Substitutions in an antibody Fv directed at a YCII-related domain protein

The Fv covers a mostly helical surface of a YCII-related domain-containing protein from Alphaproteobacteria. VH lies along a helix rich in charged residues, while VL covers a histidine-bearing loop and helix near the N terminus. All structures and binding outcomes here are computed, and none of these antibodies has been made or assayed.

Target: MPLFAAIGLDHPPHAMDRRDANRDAHRAYVWDNDASIRFVGVMLDDDDNQCGSFYIFEADSADDVHAWLDKEPFVQSGVYKDLVVRRFMTGKNLIPEHDWTIRADKTGEQCS

Starting Fv: VH: QVQLQQPGAELVQPGTSVRLSCKASGYNFSYHAIHWVKQRPGQGLEWIGEIYPKDGETNYNEKFKTKATLTVDKSSSTAYMQLSSLTSEDSAVYYCTRDLGAGGSFAYWGQGTLVTVSA VL: DIQMTQSPASLSASVGETVTITCRASGNIYGLLAWYQQKQGKSPQLLVYNAYDLIDGVPSRFSGSESGTQYSLKINSLQPEDFGSYYCQHGDINTVTFGSGTKLELK

Here is the predicted structure of the unmutated complex.
């Protein structure tokens, strides 16, 4: 099954305010709709400020990824200025060696 | 180039129903919600609701929840809005529109369909 | 739900004048506000999104600004093509609200 990378670049000046206002909805959406999710992370600038989100999906098609993103609360509330979705191939795969787990009742920081 | 095509006008009888169409082209129809907006003559814009073409999920403005029904035909890249129990209050231009891609700002508009409800 | 109060309802001005149209949100919308122009008999056209950002091709004489929950569209040095109706719009998850509109007319 294909992999897809999705990158959302935050839209200044209000992106962090929008993240704070919509964090609970975002976390609920990601946990309730995680079948295709393999990774969710927050990108940081040189001053450790949040400046984007990075997603890895495993899905049948790009259509499924875009439909997922179109309903996603950060996308809908304008956290991101730009979204980029690209089909993705792995070379050296280190993500399975990362020790973290997704659960239905989780509220972990990985889903911001 | 994203395009949303609507028929120009519909003349209808009170108490009947009408189905308005919005044919999308120039992008993947499944990627973006289609929104519908009402504008009565000389009046402002009112949001009716949205539909997600991938699975047909809808969200409605409460004011229009019993008036409008949104559907899609993915094979023809066409969104539909059915207006029921027509009255003179339903005489308006109806637009379909799509957002820029994020944040809910409507970058792409159909030309609008003028619905005239007259006996 | 967020309500948008747009003012003025109508405005008369001459070519070359500078005008300002405002929308006040009933709560925090964090700059998630757009401005549209609508000419008679035409569809609305997006001018500004994210409160500040001009759509490509929109003249730089248009600018958006924000002060608290008040949002403004400023048009410097009006041109003949700028006359028409203007609307603000806020959208959030499952909710879209337009301002009541401002009709900008040639004096």

Numbering is sequential along each chain. Binder residues are marked VH or VL, and unmarked residues belong to the target. Each round modifies the baseline, the best design so far.

Round 1 makes VH N28S+Y31V. Both original residues hydrogen-bond to Asp63, and the tyrosine also rests against Ala62, Asp63 and His66. For this variant, predicted binding improves, and it becomes the baseline. VH Ser28 keeps its hydrogen bond and VH Val31 still meets Asp63 and His66, suggesting that compact side chains suffice here.

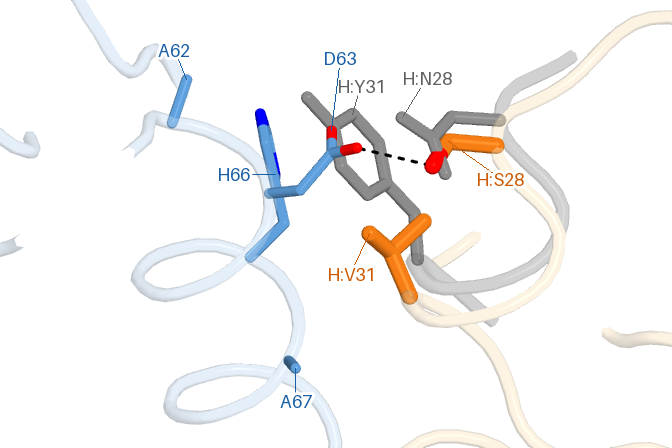
VH N28S+Y31V beside target Asp63 and His66, with old side chains gray, new ones orange and target residues blue. The close-ups each come from a single predicted structure, whose polar contacts are dashed; some don't hold up in repeat predictions, and the text doesn't count them.

Round 2 combines VH A33G with VL Y49Q+Y52N+D53S. The VH Ala33 backbone bonds to Asp70, VL Tyr49 and VL Asp53 contact His11, and VL Tyr52 covers Pro13. The predicted binding outlook is strongly negative. No reliable complex emerges, so the cause is uncertain, though removing aromatic cover from the target loop may contribute.

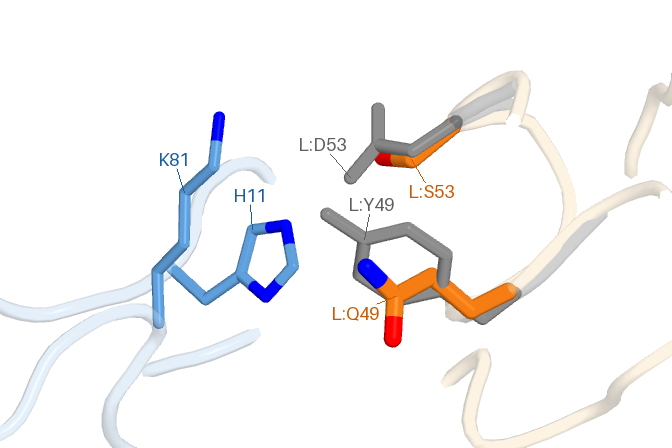
VL Y49Q+D53S near target His11 and Lys81, overlaid on the baseline pose.

Round 3 pairs VH S28T with VL D53R, replacing hydrogen-bond partners of Asp63 and His11, respectively. Against the baseline, the pair is predicted to give a much poorer binder. The variant cannot be placed with confidence, leaving no contacts to explain this; the charge reversal is the more drastic chemical change.

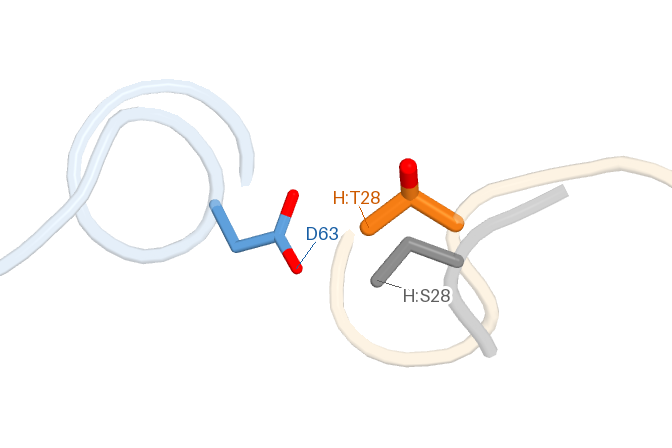
VH S28T near target Asp63, overlaid on the baseline pose.

Round 4 makes VL G31D, at a glycine whose backbone bonds to Arg18. With this substitution, expected binding goes down sharply. The binding geometry becomes uncertain. Although aspartate might seem a good partner for arginine, the site may lack room for it or need glycine's backbone flexibility.

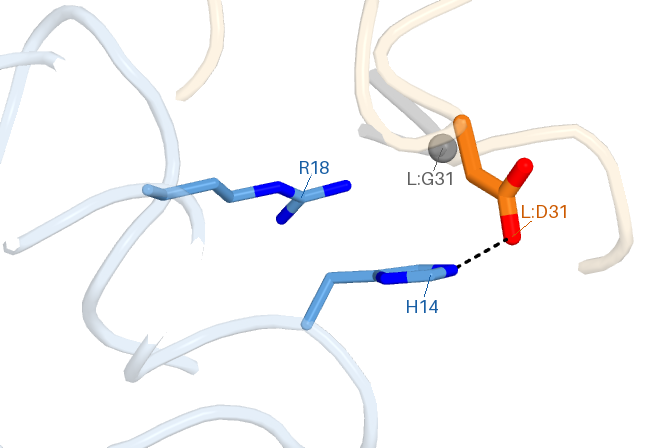
VL G31D with target His14 and Arg18.

Round 5 makes VH K54N+G103F. The lysine forms a salt bridge with Asp64 and touches Ala67, and the glycine bonds backbone to backbone with Val75. For this variant, modelled binding deteriorates. VH Asn54 retains only Ala67. VH Phe103 reaches His11 and Gly78 but loses the backbone bond, while VL Tyr49 and VL Asn50 stop packing against His11, perhaps displaced by the ring.

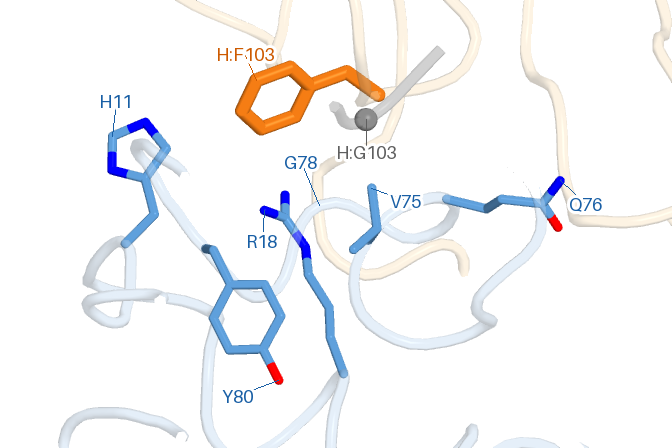
VH G103F with target His11, Val75 and Gly78.

Round 6 combines VH E57D+G104R with VL Y30G+D53E. VH Glu57 pairs with Lys71, VH Gly104 grazes Gln76, VL Tyr30 lies against His14, Asp17 and Ala21, and VL Asp53 bonds to His11. The computed binding outlook is negative. Both acids keep their partners and the arginine hardly engages Gln76, but VL Gly30 offers only backbone bonds to His14 and Arg18. Lost tyrosine packing is one plausible cost.

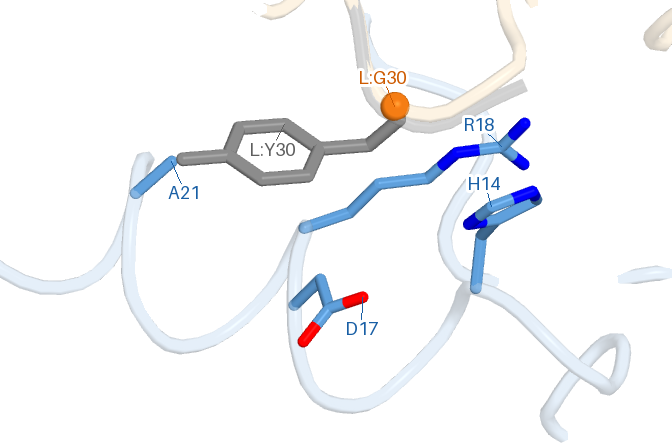
VL Y30G with target His14, Asp17, Arg18 and Ala21.

Round 7 combines VH S30I+Y52F with VL D92N. The serine skims Asp63 and Ala67, and the aspartate skims Asn22 and Ser77; the tyrosine lies over Asp70 and Lys71 and bonds to Gln76. The set is predicted to give a better binder than the baseline and is carried forward. VH Ile30 now packs against Asp63 and VL Asn92 against Ser77, while VH Phe52 keeps the ring contacts. Closer packing may outweigh the lost hydrogen bond.

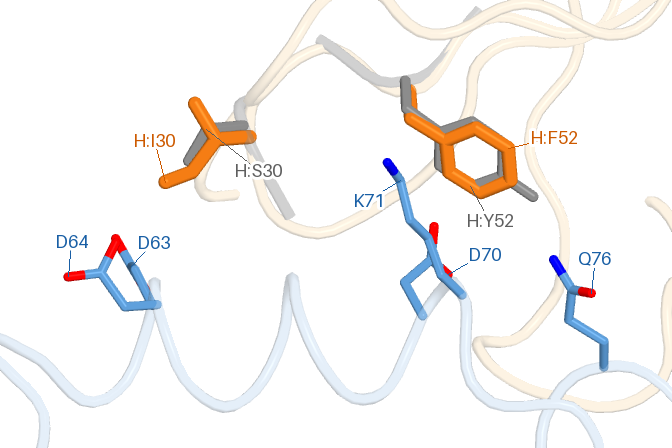
VH S30I+Y52F with target Asp63, Asp70, Lys71 and Gln76.

Round 8 pairs VH G104A, at the fringe of Gln76, with VL D53Y, replacing a hydrogen-bond partner of His11. With these substitutions, predicted binding goes down. The alanine adds little. VL Tyr53 meets His11 and bonds to the Pro12 backbone, but its neighbours lose His11 packing and VL Gly31 loses its Arg18 bond, suggesting that the ring unsettles the surrounding fit.

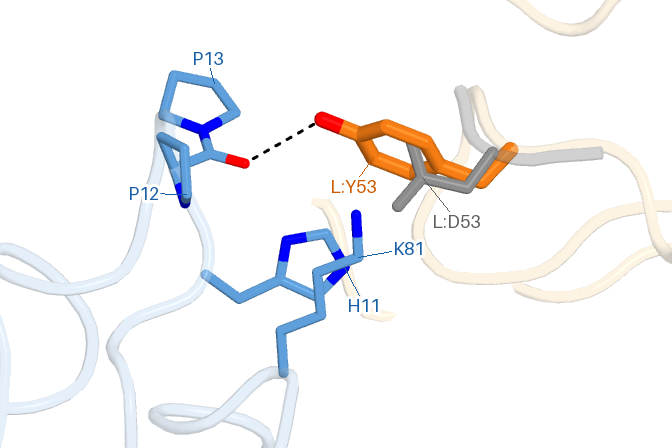
VL D53Y with target His11, Pro12 and Pro13.

Round 9 combines VH V31Y+F52Y with VL N92Y. The valine touches Asp63 and His66, the phenylalanine Asp70 and Lys71, and the asparagine Ser77. For this variant, computed binding deteriorates greatly. The tyrosines add hydrogen bonds to Asp63, Gln76 and Asn22, while VH Glu57 loses packing against Lys71 and VL Tyr30 trades His14 for Ala21. These contacts do not explain so large a drop, though added bulk may matter.

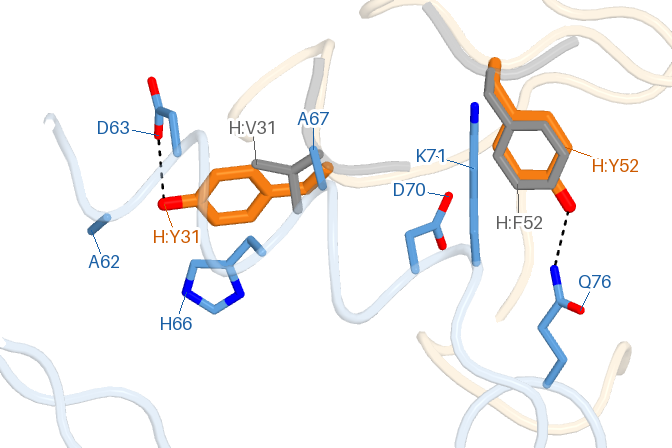
VH V31Y+F52Y with target Asp63, His66, Lys71 and Gln76.

Round 10 combines VH K54Y+E57I with VL G31S+N50Y. The VH residues form salt bridges with Asp64 and Lys71. Both VL residues bond to Arg18, and the asparagine also to His11 and Pro12. The predicted binding outlook is strongly negative. Without a dependable pose, the effect of removing charged partners cannot be separated from possible crowding near Arg18.

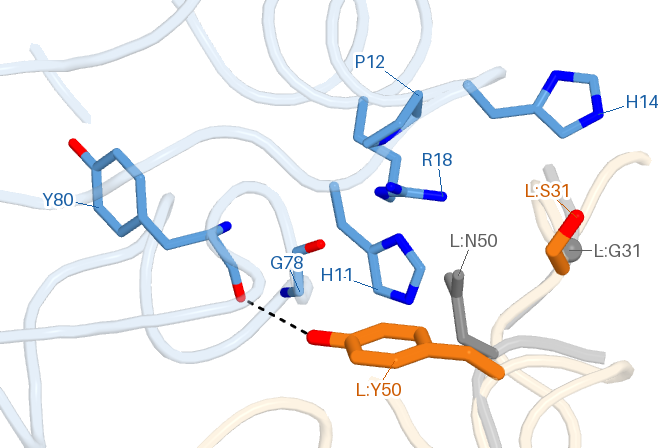
VL G31S+N50Y with target His11, Pro12 and Arg18.

Round 11 makes VH G104R alone, where glycine only brushes Gln76. Against the baseline, it is predicted to give a better binder, and it is kept. The arginine packs against Gln76 and hydrogen-bonds to it, probably thanks to its reach. It scarcely touches Gln76 in round 6, so its contribution appears to depend on the surrounding sequence.

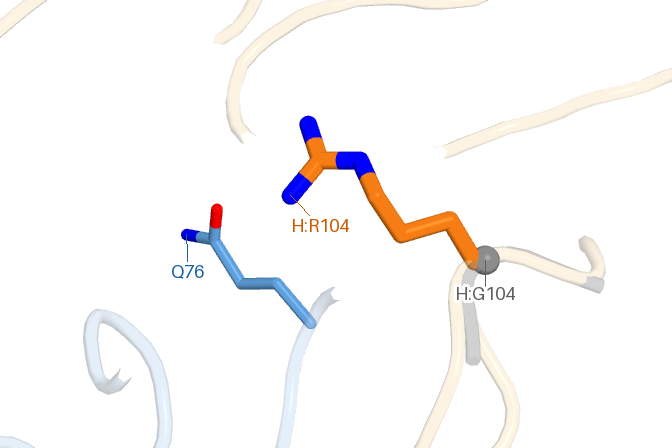
VH G104R with target Gln76.

Round 12 combines VH L100K+A102P with VL Y30L+V96I. VH Leu100 and VL Val96 lack stable target contacts, VH Ala102 skims Val75, Tyr80 and Lys81, and VL Tyr30 touches His14 and Asp17 and bonds to Arg18. With these substitutions, expected binding goes up, and all join the baseline. VH Pro102 settles against Val75 and Tyr80 through Leu83. VL Leu30 packs against Asp17 and Arg18, keeping the backbone bond. The other two stay out of steady contact, and VH Arg104 loses its hydrogen bond. The proline's broad contact is an appealing explanation, but it is not tested alone.

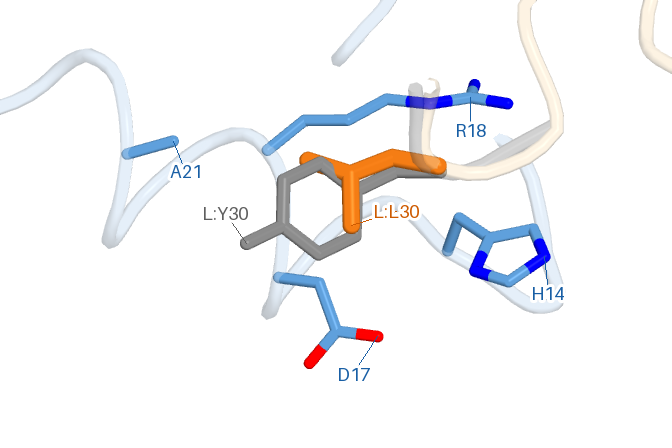
VL Y30L with target His14, Asp17 and Arg18.

Round 13 makes VL L32P, at a leucine lying against Arg18 and Ser77. Predicted binding persists roughly unchanged, and the baseline is retained. The proline touches Arg18 and Gly78, while VL Leu30 loses its packing and VL Gly31 its backbone bond. The contacts do not reveal why these losses cost so little.

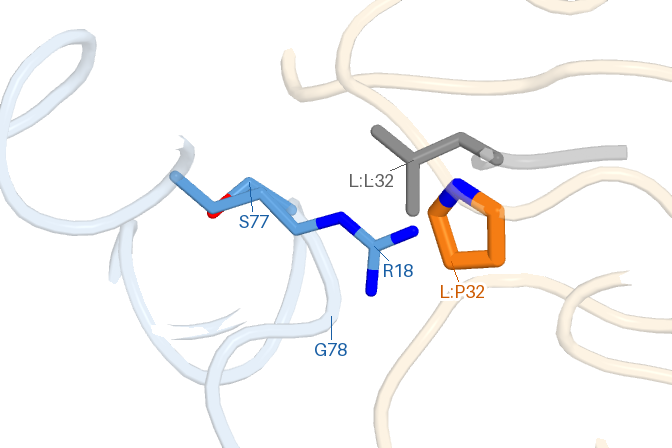
VL L32P with target Arg18, Ser77 and Gly78.

Round 14 combines VH D55N+P102I with VL I93V. The aspartate pairs with Lys71, the proline spans Val75 and Tyr80 through Leu83, and the isoleucine touches Pro73 and Ser77. The modelled binding outlook is negative. VH Asn55 loses the salt bridge, VH Ile102 misses Val75 and Lys81, and VL Val93 misses Ser77. Any of these losses could contribute.

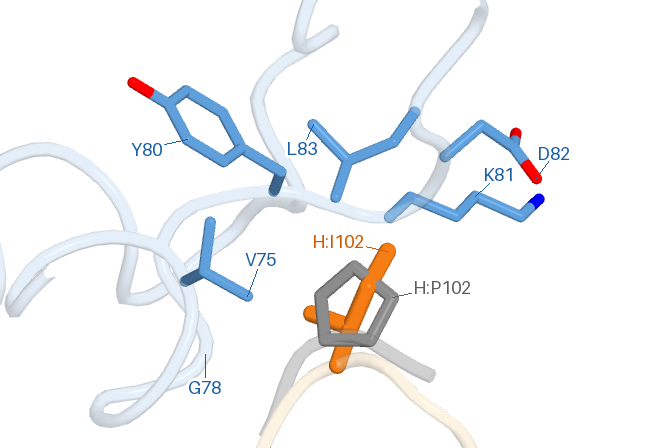
VH P102I with target Val75 and Tyr80 through Leu83.

Round 15 combines VH S28D+K54G+G103S with VL L30D. The VH residues engage Asp63, Asp64 and Val75, respectively, and the leucine meets Asp17 and Arg18. Against the baseline, the set is predicted to give a poorer binder. VH Ser103 preserves the backbone bond, but the Asp64 salt bridge disappears and the new aspartates sit beside Asp63 and Asp17. Poorer charge matching is the likely reason.

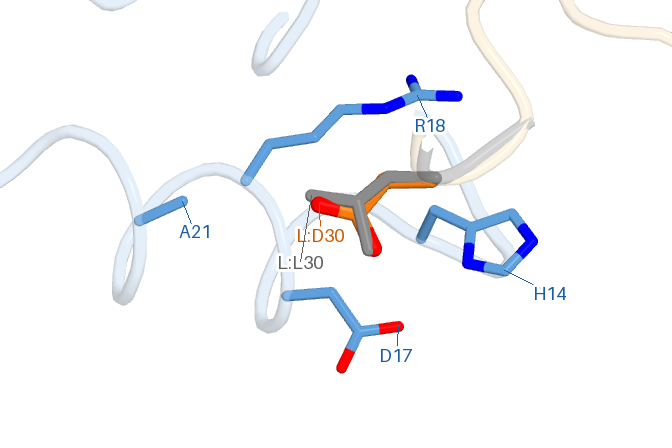
VL L30D with target His14, Asp17 and Arg18.

Round 16 combines VH F52P+D55G+D99A with VL I93V. VH Phe52 covers Asp70 and Lys71, VH Asp55 pairs with Lys71, VH Asp99 sits near the like-charged Asp70, and VL Ile93 meets Pro73 and Ser77. With these substitutions, computed binding goes down. VH Pro52 keeps only Lys71, VL Val93 keeps only Pro73, and the glycine and alanine make no lasting contact. Lost packing and charge pairing apparently outweigh any relief of repulsion.

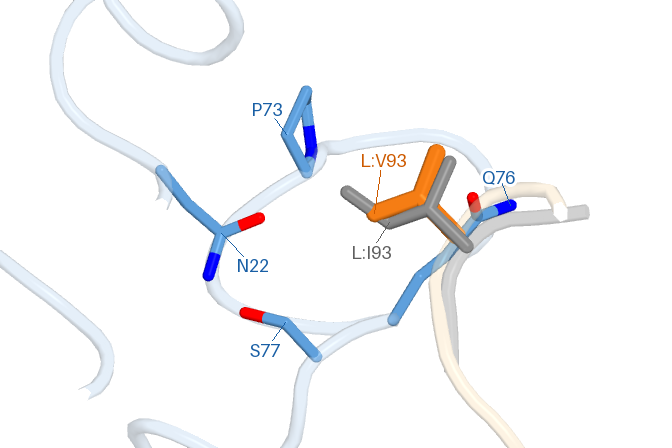
VL I93V with target Pro73 and Ser77.

Round 17 pairs VH D99P, at the acid near Asp70, with VL Y49M, at a ring touching His11. For this variant, predicted binding stays about the same, and the baseline stands. Neither new residue holds a target contact, and VH Arg104 regains its Gln76 bond. Reduced repulsion may offset lost packing, or both substitutions may matter little.

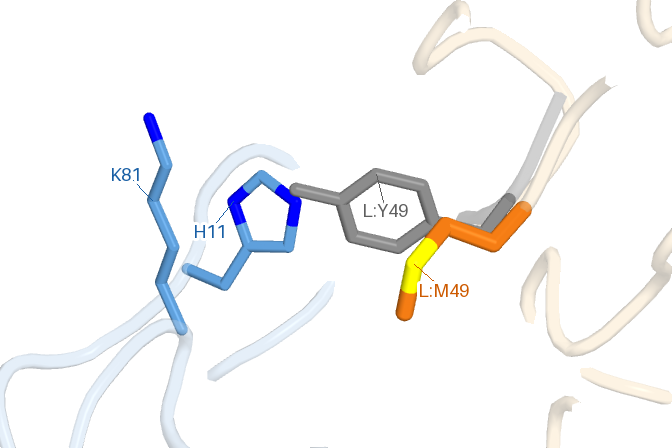
VL Y49M with target His11 and Lys81.

The best design overall is that of round 12, carrying VH N28S+S30I+Y31V+Y52F+L100K+A102P+G104R and VL Y30L+D92N+V96I. It is predicted to bind far better than the starting Fv, and its interface is modelled with confidence.

Final Fv: VH: QVQLQQPGAELVQPGTSVRLSCKASGYSFIVHAIHWVKQRPGQGLEWIGEIFPKDGETNYNEKFKTKATLTVDKSSSTAYMQLSSLTSEDSAVYYCTRDKGPGRSFAYWGQGTLVTVSA VL: DIQMTQSPASLSASVGETVTITCRASGNILGLLAWYQQKQGKSPQLLVYNAYDLIDGVPSRFSGSESGTQYSLKINSLQPEDFGSYYCQHGNINTITFGSGTKLELK

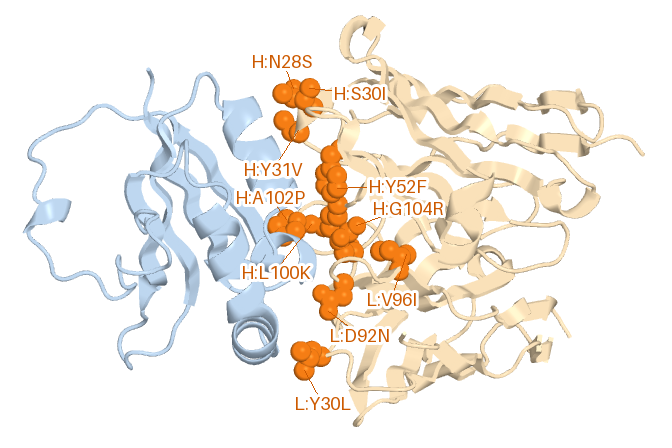
The final complex, with the target pale blue, the Fv pale orange and side chains that differ from the start as orange spheres.

Along the charged helix, the predictions favor complementary charges: VH Lys54 opposite Asp64, and VH Asp55 and VH Glu57 around Lys71. Beside these they favor a small hydrogen-bonding residue at VH 28, aliphatic side chains at VH 30 and 31, and phenylalanine at VH 52. In the third VH loop, the preferred arrangement is proline at 102, glycine at 103 bonding to the Val75 backbone, and arginine at 104 against Gln76. Only the arginine's benefit is shown in isolation.

In VL, the predictions favor leucine at 30 and glycine at 31 beside Arg18, asparagine at 50 and aspartate at 53 bonding to His11, and asparagine at 92 and isoleucine at 93 against Ser77. They argue most directly against aspartate at VL 31. On the evidence of combined substitutions, they also discourage replacing VL Asp53, breaking the salt bridges, placing acids beside Asp17 or Asp63, and introducing large rings around His11.